# A nanobody against an Ig-like domain-containing protein from Actinomadura

The nanobody covers a threonine-rich surface of strands and adjoining loops on its target, an Ig-like domain-containing protein from Actinomadura. Alanine, valine and proline provide nonpolar patches, interspersed with glutamines and positively charged arginines.

Target: MRSLTALFLLLCAACTSHDPPKAAQPKPGPCESGDVTLTARRGERPPPLCLTVGAVLRVVAEPSSRQPWSPLTSTDEQVLSCVSRPGSEGTITATCTARRPGRATVATVTAPFPGDPRGPAQFRWTRQIEVVAHGRA

Starting nanobody: QVQLQESGGGLVQAGGSLRLSCAASGSTGIILFVTWYRQAPGKQREWVATMDFNGKTNYASSVEGRFTLSRDNAKNTVYLQMNSLKPEDTAVYYCNLEVDGSDYWGQGTQVTVSS

Folding the sequences together gives this model.
Amino acid sequence: MRSLTALFLLLCAACTSHDPPKAAQPKPGPCESGDVTLTARRGERPPPLCLTVGAVLRVVAEPSSRQPWSPLTSTDEQVLSCVSRPGSEGTITATCTARRPGRATVATVTAPFPGDPRGPAQFRWTRQIEVVAHGRA
Amino acid sequence: QVQLQESGGGLVQAGGSLRLSCAASGSTGIILFVTWYRQAPGKQREWVATMDFNGKTNYASSVEGRFTLSRDNAKNTVYLQMNSLKPEDTAVYYCNLEVDGSDYWGQGTQVTVSS
Repeated sequence: MRSLTALFLLLCAACTSHDPPKAAQPKPGPCESGDVTLTARRGERPPPLCLTVGAVLRVVAEPSSRQPWSPLTSTDEQVLSCVSRPGSEGTITATCTARRPGRATVATVTAPFPGDPRGPAQFRWTRQIEVVAHGRA
Repeated sequence: QVQLQESGGGLVQAGGSLRLSCAASGSTGIILFVTWYRQAPGKQREWVATMDFNGKTNYASSVEGRFTLSRDNAKNTVYLQMNSLKPEDTAVYYCNLEVDGSDYWGQGTQVTVSS
């Protein structure tokens, strides 16, 4: 004798919202094979950029006289090698060479704003870089 | 799927020390920036300290010389060493990690400094 028991699942109405939703990561556009120039602006996290091996990325940070930009760093110098130089008004110019396939993130940050203890008185700029062999379609 | 676990808070007498930890688990992302904030009851959240990818640190003037950031890349963990604690340091402390361009927040750890 089979008993059919209709089990009604009580859905818990308790909402646990822990976090703001994470922003969706944009997909990279077509891979760049030549020279690419970007402007780094305060607080930007632009979508990933795809480069082919041998491409040159130049990053010019916007002026920031009171909070100069630090040198641009790469998380993997074997994939993407960067050299920075300071400019006038707290800007930097960085030249990055795509050396071999892989991923690297480039990042810089302004100096702290003096006398403002209420928040990080600094601004960041970061960008993920994918390097591929030959011009990936 | 980076998940943060903060620890090391508690009750301590003025002049004492605590070490806060912020451990990241999940994917193999690289920590680019570490920032600690704190929020005392009835006050706005305030910045405490930041470390960048190269290990360069910056501190709020109220904590400079007393607090030290460090990191252990093998454990994917960052630390805030807090020495010479004052009652004014009483707050919930939050870590923020930027991993591969995305921000992650801990839930906070309470630090209470008795006079």

Numbering runs sequentially along each chain, without an antibody scheme. Initially, the nanobody's CDR1 loop lies across target T105, A107, V109 and R124, CDR2 meets target T73, T75 and P112, and CDR3 reaches target R45, R124 and Q128. All structures, gains, losses and neutral effects here are computed estimates, not measurements. Each step mutates the nanobody, starting from the best design so far, and is judged against that design.

## Step 1: D100P

D100P gives a predicted gain and is kept. In CDR3, a backbone hydrogen bond to target Q128 gives way to proline packing against the same residue. Proline restricts the backbone and may steady the loop. Other contacts also change: binder W47 moves from target G119 and P120 to A121 and Q122, and binder E98 loses its hydrogen bond to target T126.

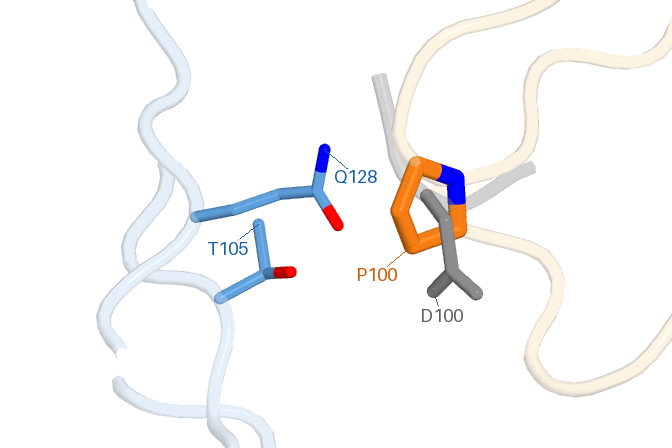
D100P, with the old side chain gray, the new one orange, and target T105 and Q128 blue. Only one of the repeated predictions is pictured each time, with dashes for its possible hydrogen bonds; the text follows the consensus of the predictions, so the two can differ.

## Step 2: F33L

F33L comes out far behind in the prediction and is dropped. The CDR1 phenylalanine rests against target V109 and R124, whereas the leucine variant cannot be placed reliably. A flat ring probably covers the valine and arginine better than a smaller, branched side chain.

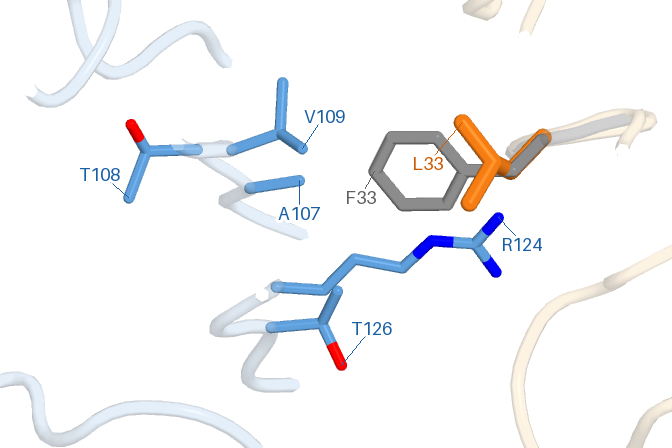
F33L laid onto the earlier pose, with target A107, V109 and R124.

## Step 3: L32M/N54G

L32M/N54G brings a large predicted loss and is discarded. Beforehand, binder L32 touches target T105 and binder N54 hydrogen-bonds to target T73; afterward, no convincing complex emerges. Glycine removes the bonding side chain and both replacements add flexibility, but their effects cannot be separated.

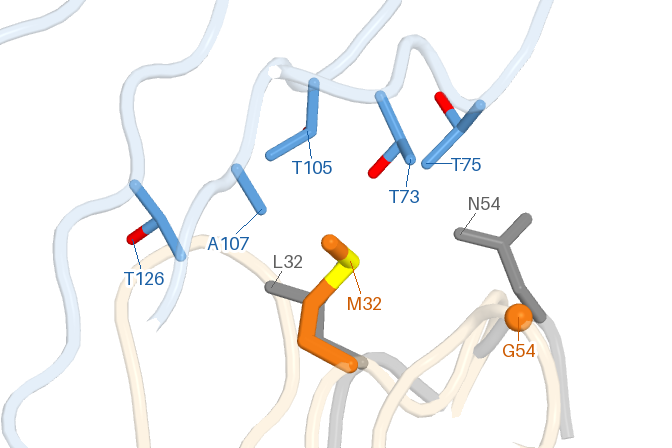
L32M/N54G near target T73, T75 and T105.

## Step 4: E98Y

E98Y is expected to reduce affinity sharply, so glutamate stays. This CDR3 residue forms salt bridges with target R45 and R124. Bulky, neutral tyrosine cannot balance their charge, which may explain why the variant finds no dependable position.

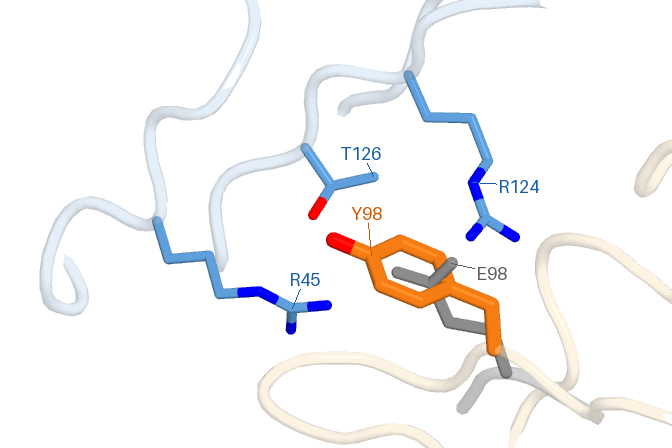
E98Y beside target R45, R124 and T126.

## Step 5: N58D/D103Q

N58D/D103Q comes out far ahead in the prediction, and both mutations carry forward. In CDR2, aspartate retains asparagine's packing with target P112 and Q122 and its hydrogen bond to Q122. Binder position 103 only grazes target R45, before and after. Binder L32 gains contact with target T126, but these modest changes neither explain the size of the gain nor identify the mutation responsible.

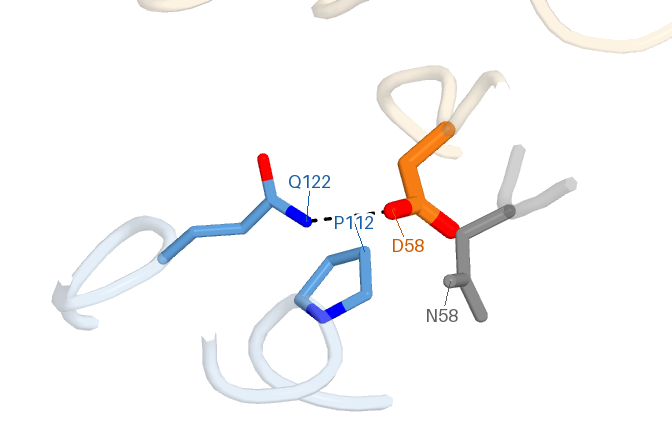
N58D beside target P112 and Q122.

## Step 6: D58V/P100A

The predicted effect of D58V/P100A is strongly negative, and neither is kept. Valine cannot make aspartate's side-chain hydrogen bond to target Q122, and alanine lacks the ring that meets target Q128. Either change could underlie the variant's uncertain placement.

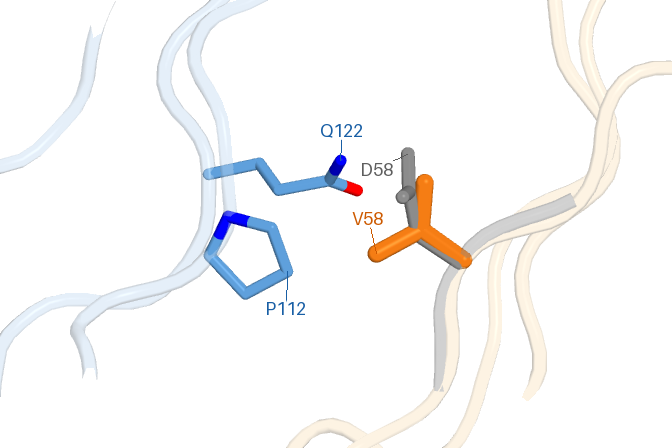
D58V laid onto the earlier pose, with target P112 and Q122.

## Step 7: K56L

K56L is expected to hurt considerably and is set aside. The CDR2 lysine merely brushes target S70, yet with leucine the model offers no trustworthy complex. The contacts do not explain this result.

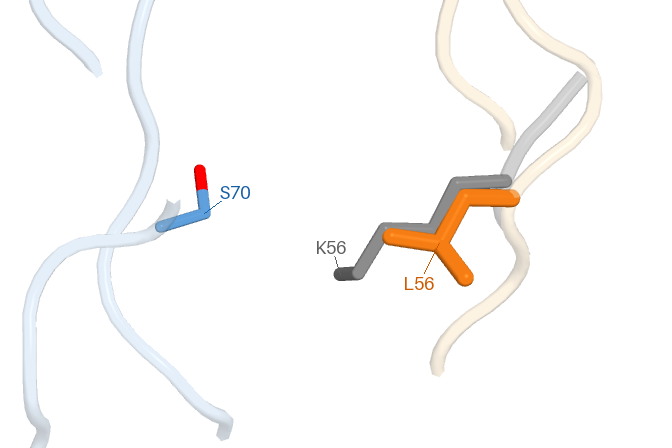
K56L near target S70.

## Step 8: L32V/N96S

L32V/N96S produces a large predicted loss and is dropped. Binder L32 lies against target T105 and T126, while binder N96 has marginal contact with target R124. With both shortened, the binding arrangement becomes uncertain. Valine may lack leucine's reach, although serine could also be responsible.

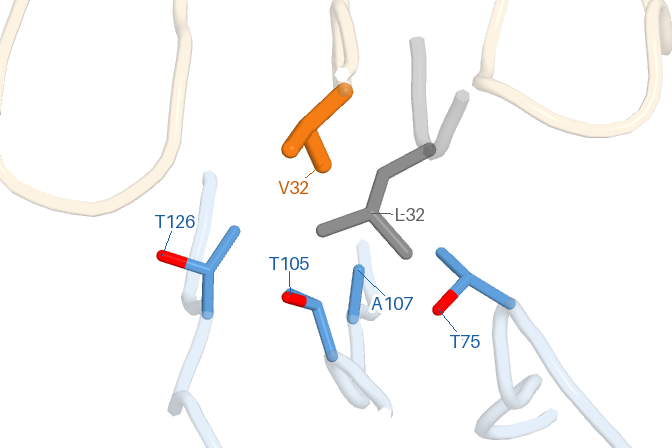
L32V with target T75, T105, A107 and T126.

## Step 9: D58W

D58W is expected to enhance affinity and joins the best design so far. Tryptophan gives up the hydrogen bond to target Q122, keeps packing against P112 and Q122, and reaches V109 as the nanobody shifts. Covering this largely nonpolar patch with a broad ring appears to outweigh the lost bond.

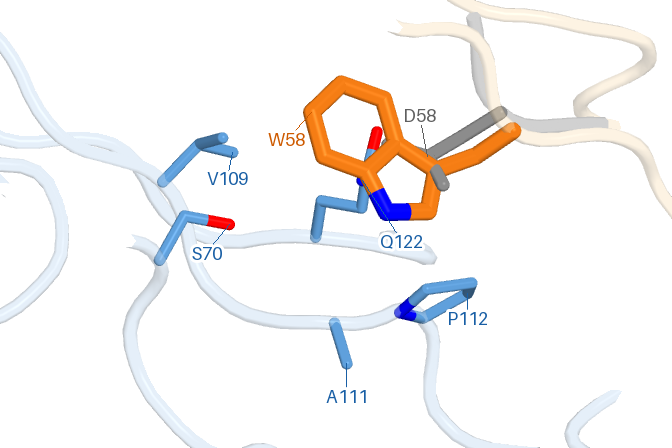
D58W with target V109, P112 and Q122.

## Step 10: P100I

P100I falls far behind in the prediction, so proline remains. Isoleucine keeps the contact with target Q128 and adds T105, while binder T50 and E98 gain packing against target Q122 and R124, respectively. Added contacts do not account for a loss; the cost may lie in releasing proline's backbone constraint.

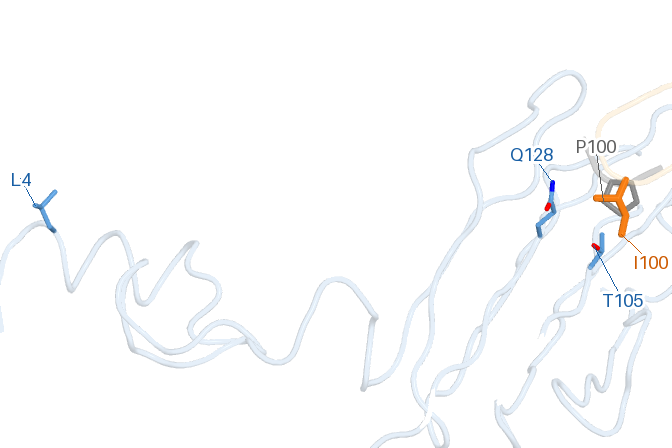
P100I near target L4, T105 and Q128.

## Step 11: P100N

For P100N, the predicted effect is strongly negative, and it is rejected. Asparagine only skims target Q128, where proline packs. The nanobody shifts, binder F53 leaves target T73 and S74, and binder N54 loses its hydrogen bond to T73. Proline's advantage over both polar and nonpolar residues suggests that loop shape matters here.

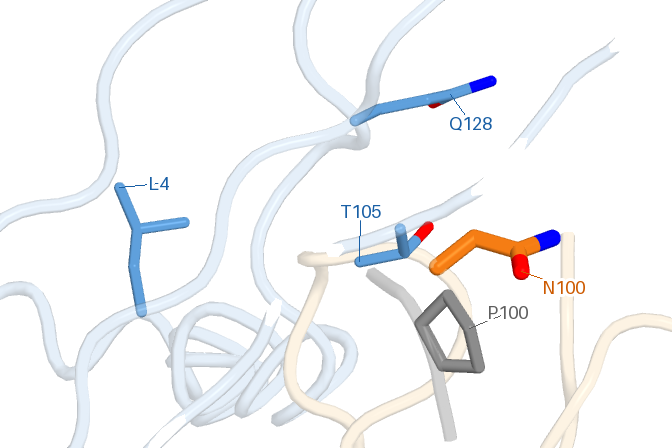
P100N near target L4, T105 and Q128.

## Step 12: F53R

F53R is expected to reduce affinity greatly and is discarded. The CDR2 phenylalanine lies along target T73, S74 and T75. Arginine makes no lasting contact, and the nanobody sits differently. This uncharged stretch presumably offers little to a flexible, positive side chain.

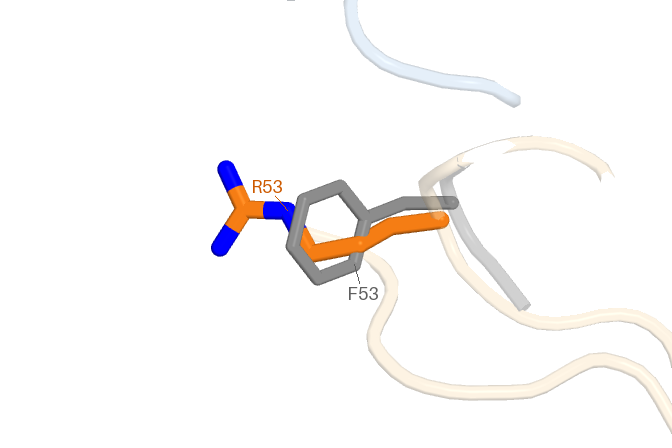
F53R, with the old binder laid onto the new pose.

## Step 13: I30V

I30V is about neutral in the prediction and is not adopted. Both side chains touch target T75, suggesting that isoleucine's extra carbon contributes little at this CDR1 position.

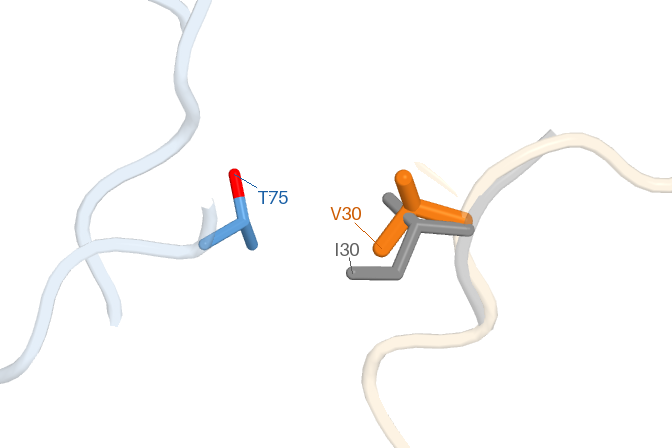
I30V beside target T75.

## Step 14: F53Y

F53Y gives a predicted loss, so phenylalanine stays. Tyrosine still meets target T73 and T75 and adds a hydrogen bond to the T75 backbone, but loses S74. The new bond may not repay the cost of accommodating a hydroxyl and removing its water.

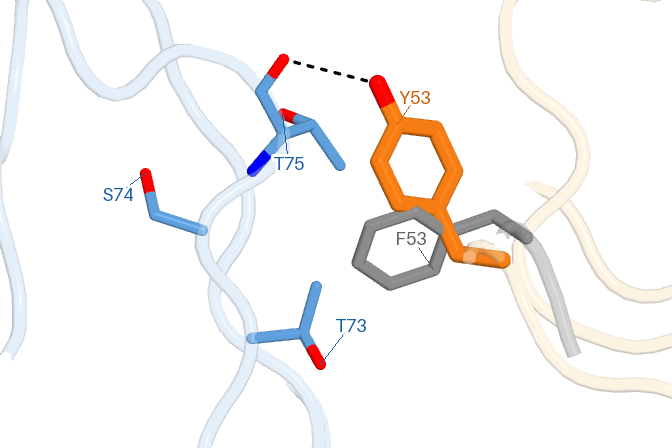
F53Y with target T73, S74 and T75, the old binder laid onto the new pose.

## Step 15: F33W/S102L

F33W/S102L comes out roughly level in the prediction and is not carried forward. Tryptophan preserves phenylalanine's contacts with target A107, V109 and R124 and adds T126, so a larger ring seems to fit. Binder position 102, in CDR3, makes no persistent contact as either serine or leucine.

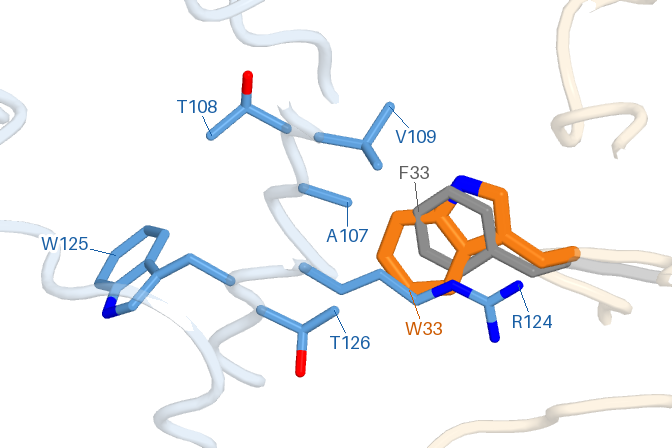
F33W with target A107, V109, R124 and T126.

## Step 16: W58L

W58L leads to a large predicted loss and is dropped. Tryptophan spans target V109, P112 and Q122, whereas the leucine variant has no well-defined placement. Hydrophobicity alone seems insufficient without the ring's breadth.

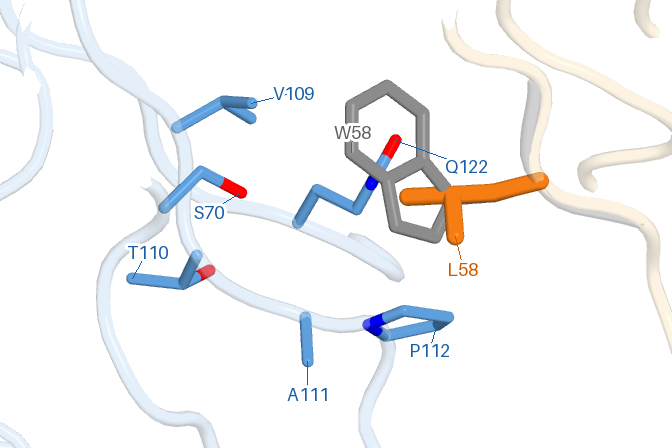
W58L laid onto the earlier pose, with target V109, P112 and Q122.

## Step 17: F33Y/Y104W

F33Y/Y104W is expected to hurt greatly and is rejected. The nanobody adopts another orientation, with its residue 33 leaving target A107, V109 and R124 for R45 and F123. Binder position 104, previously without a stable partner, meets target P20. Either the added hydroxyl or the larger CDR3 ring could drive the rearrangement.

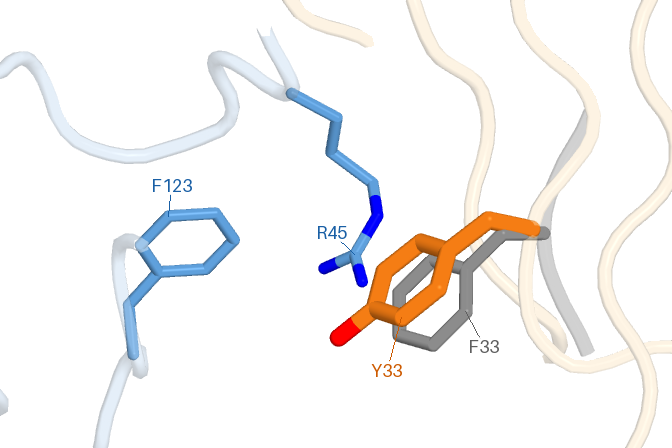
F33Y with target R45 and F123, the old binder laid onto the new pose.

## Step 18: N54T/S102Q

N54T/S102Q leaves predicted affinity about unchanged and is not retained. Threonine replaces asparagine's hydrogen bond to target T73 with packing, while binder position 102 still lacks a consistent partner. That hydrogen bond therefore appears replaceable.

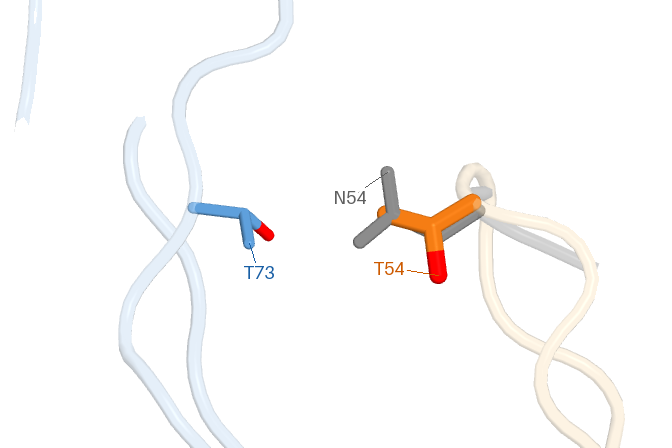
N54T beside target T73.

## The resulting design: N58W/D100P/D103Q

The best design overall carries N58W/D100P/D103Q, with position 58 passing through aspartate. It comes out far ahead of the start in the prediction, and its interface is modelled with confidence.

Final nanobody: QVQLQESGGGLVQAGGSLRLSCAASGSTGIILFVTWYRQAPGKQREWVATMDFNGKTWYASSVEGRFTLSRDNAKNTVYLQMNSLKPEDTAVYYCNLEVPGSQYWGQGTQVTVSS

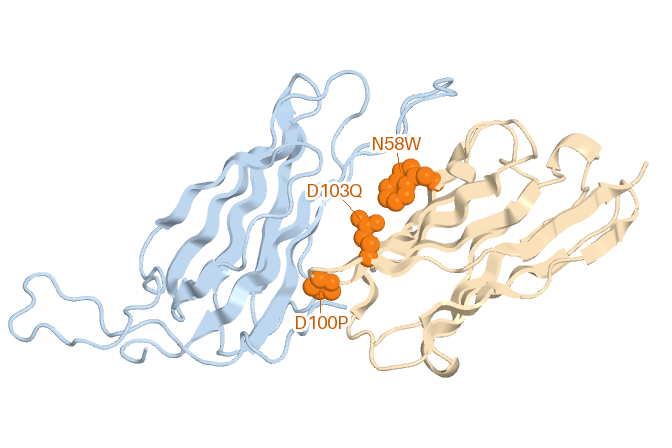
The final complex, with the target pale blue, the binder pale orange, and side chains that differ from the start as orange spheres.

## What this target wants from a binder

The predictions favor aromatic rings at three binder positions: phenylalanine, or possibly tryptophan, at 33 over target A107, V109 and R124; phenylalanine at 53 along target T73 to T75; and tryptophan at 58 across target V109, P112 and Q122. They also favor glutamate at binder 98, paired with target R45 and R124, and proline at binder 100 against target Q128.

Elsewhere in the binder, they support keeping K56, for unclear reasons, and L32 and Q103, on evidence from paired mutations only. Positions 30 and 102 appear tolerant of the changes tried, as does 54 of threonine.

The predictions argue against leucine at binder 33 or 58, arginine or tyrosine at 53, tyrosine at 98, and replacing P100. An extra contact or hydrogen bond does not by itself bring a predicted gain on this surface.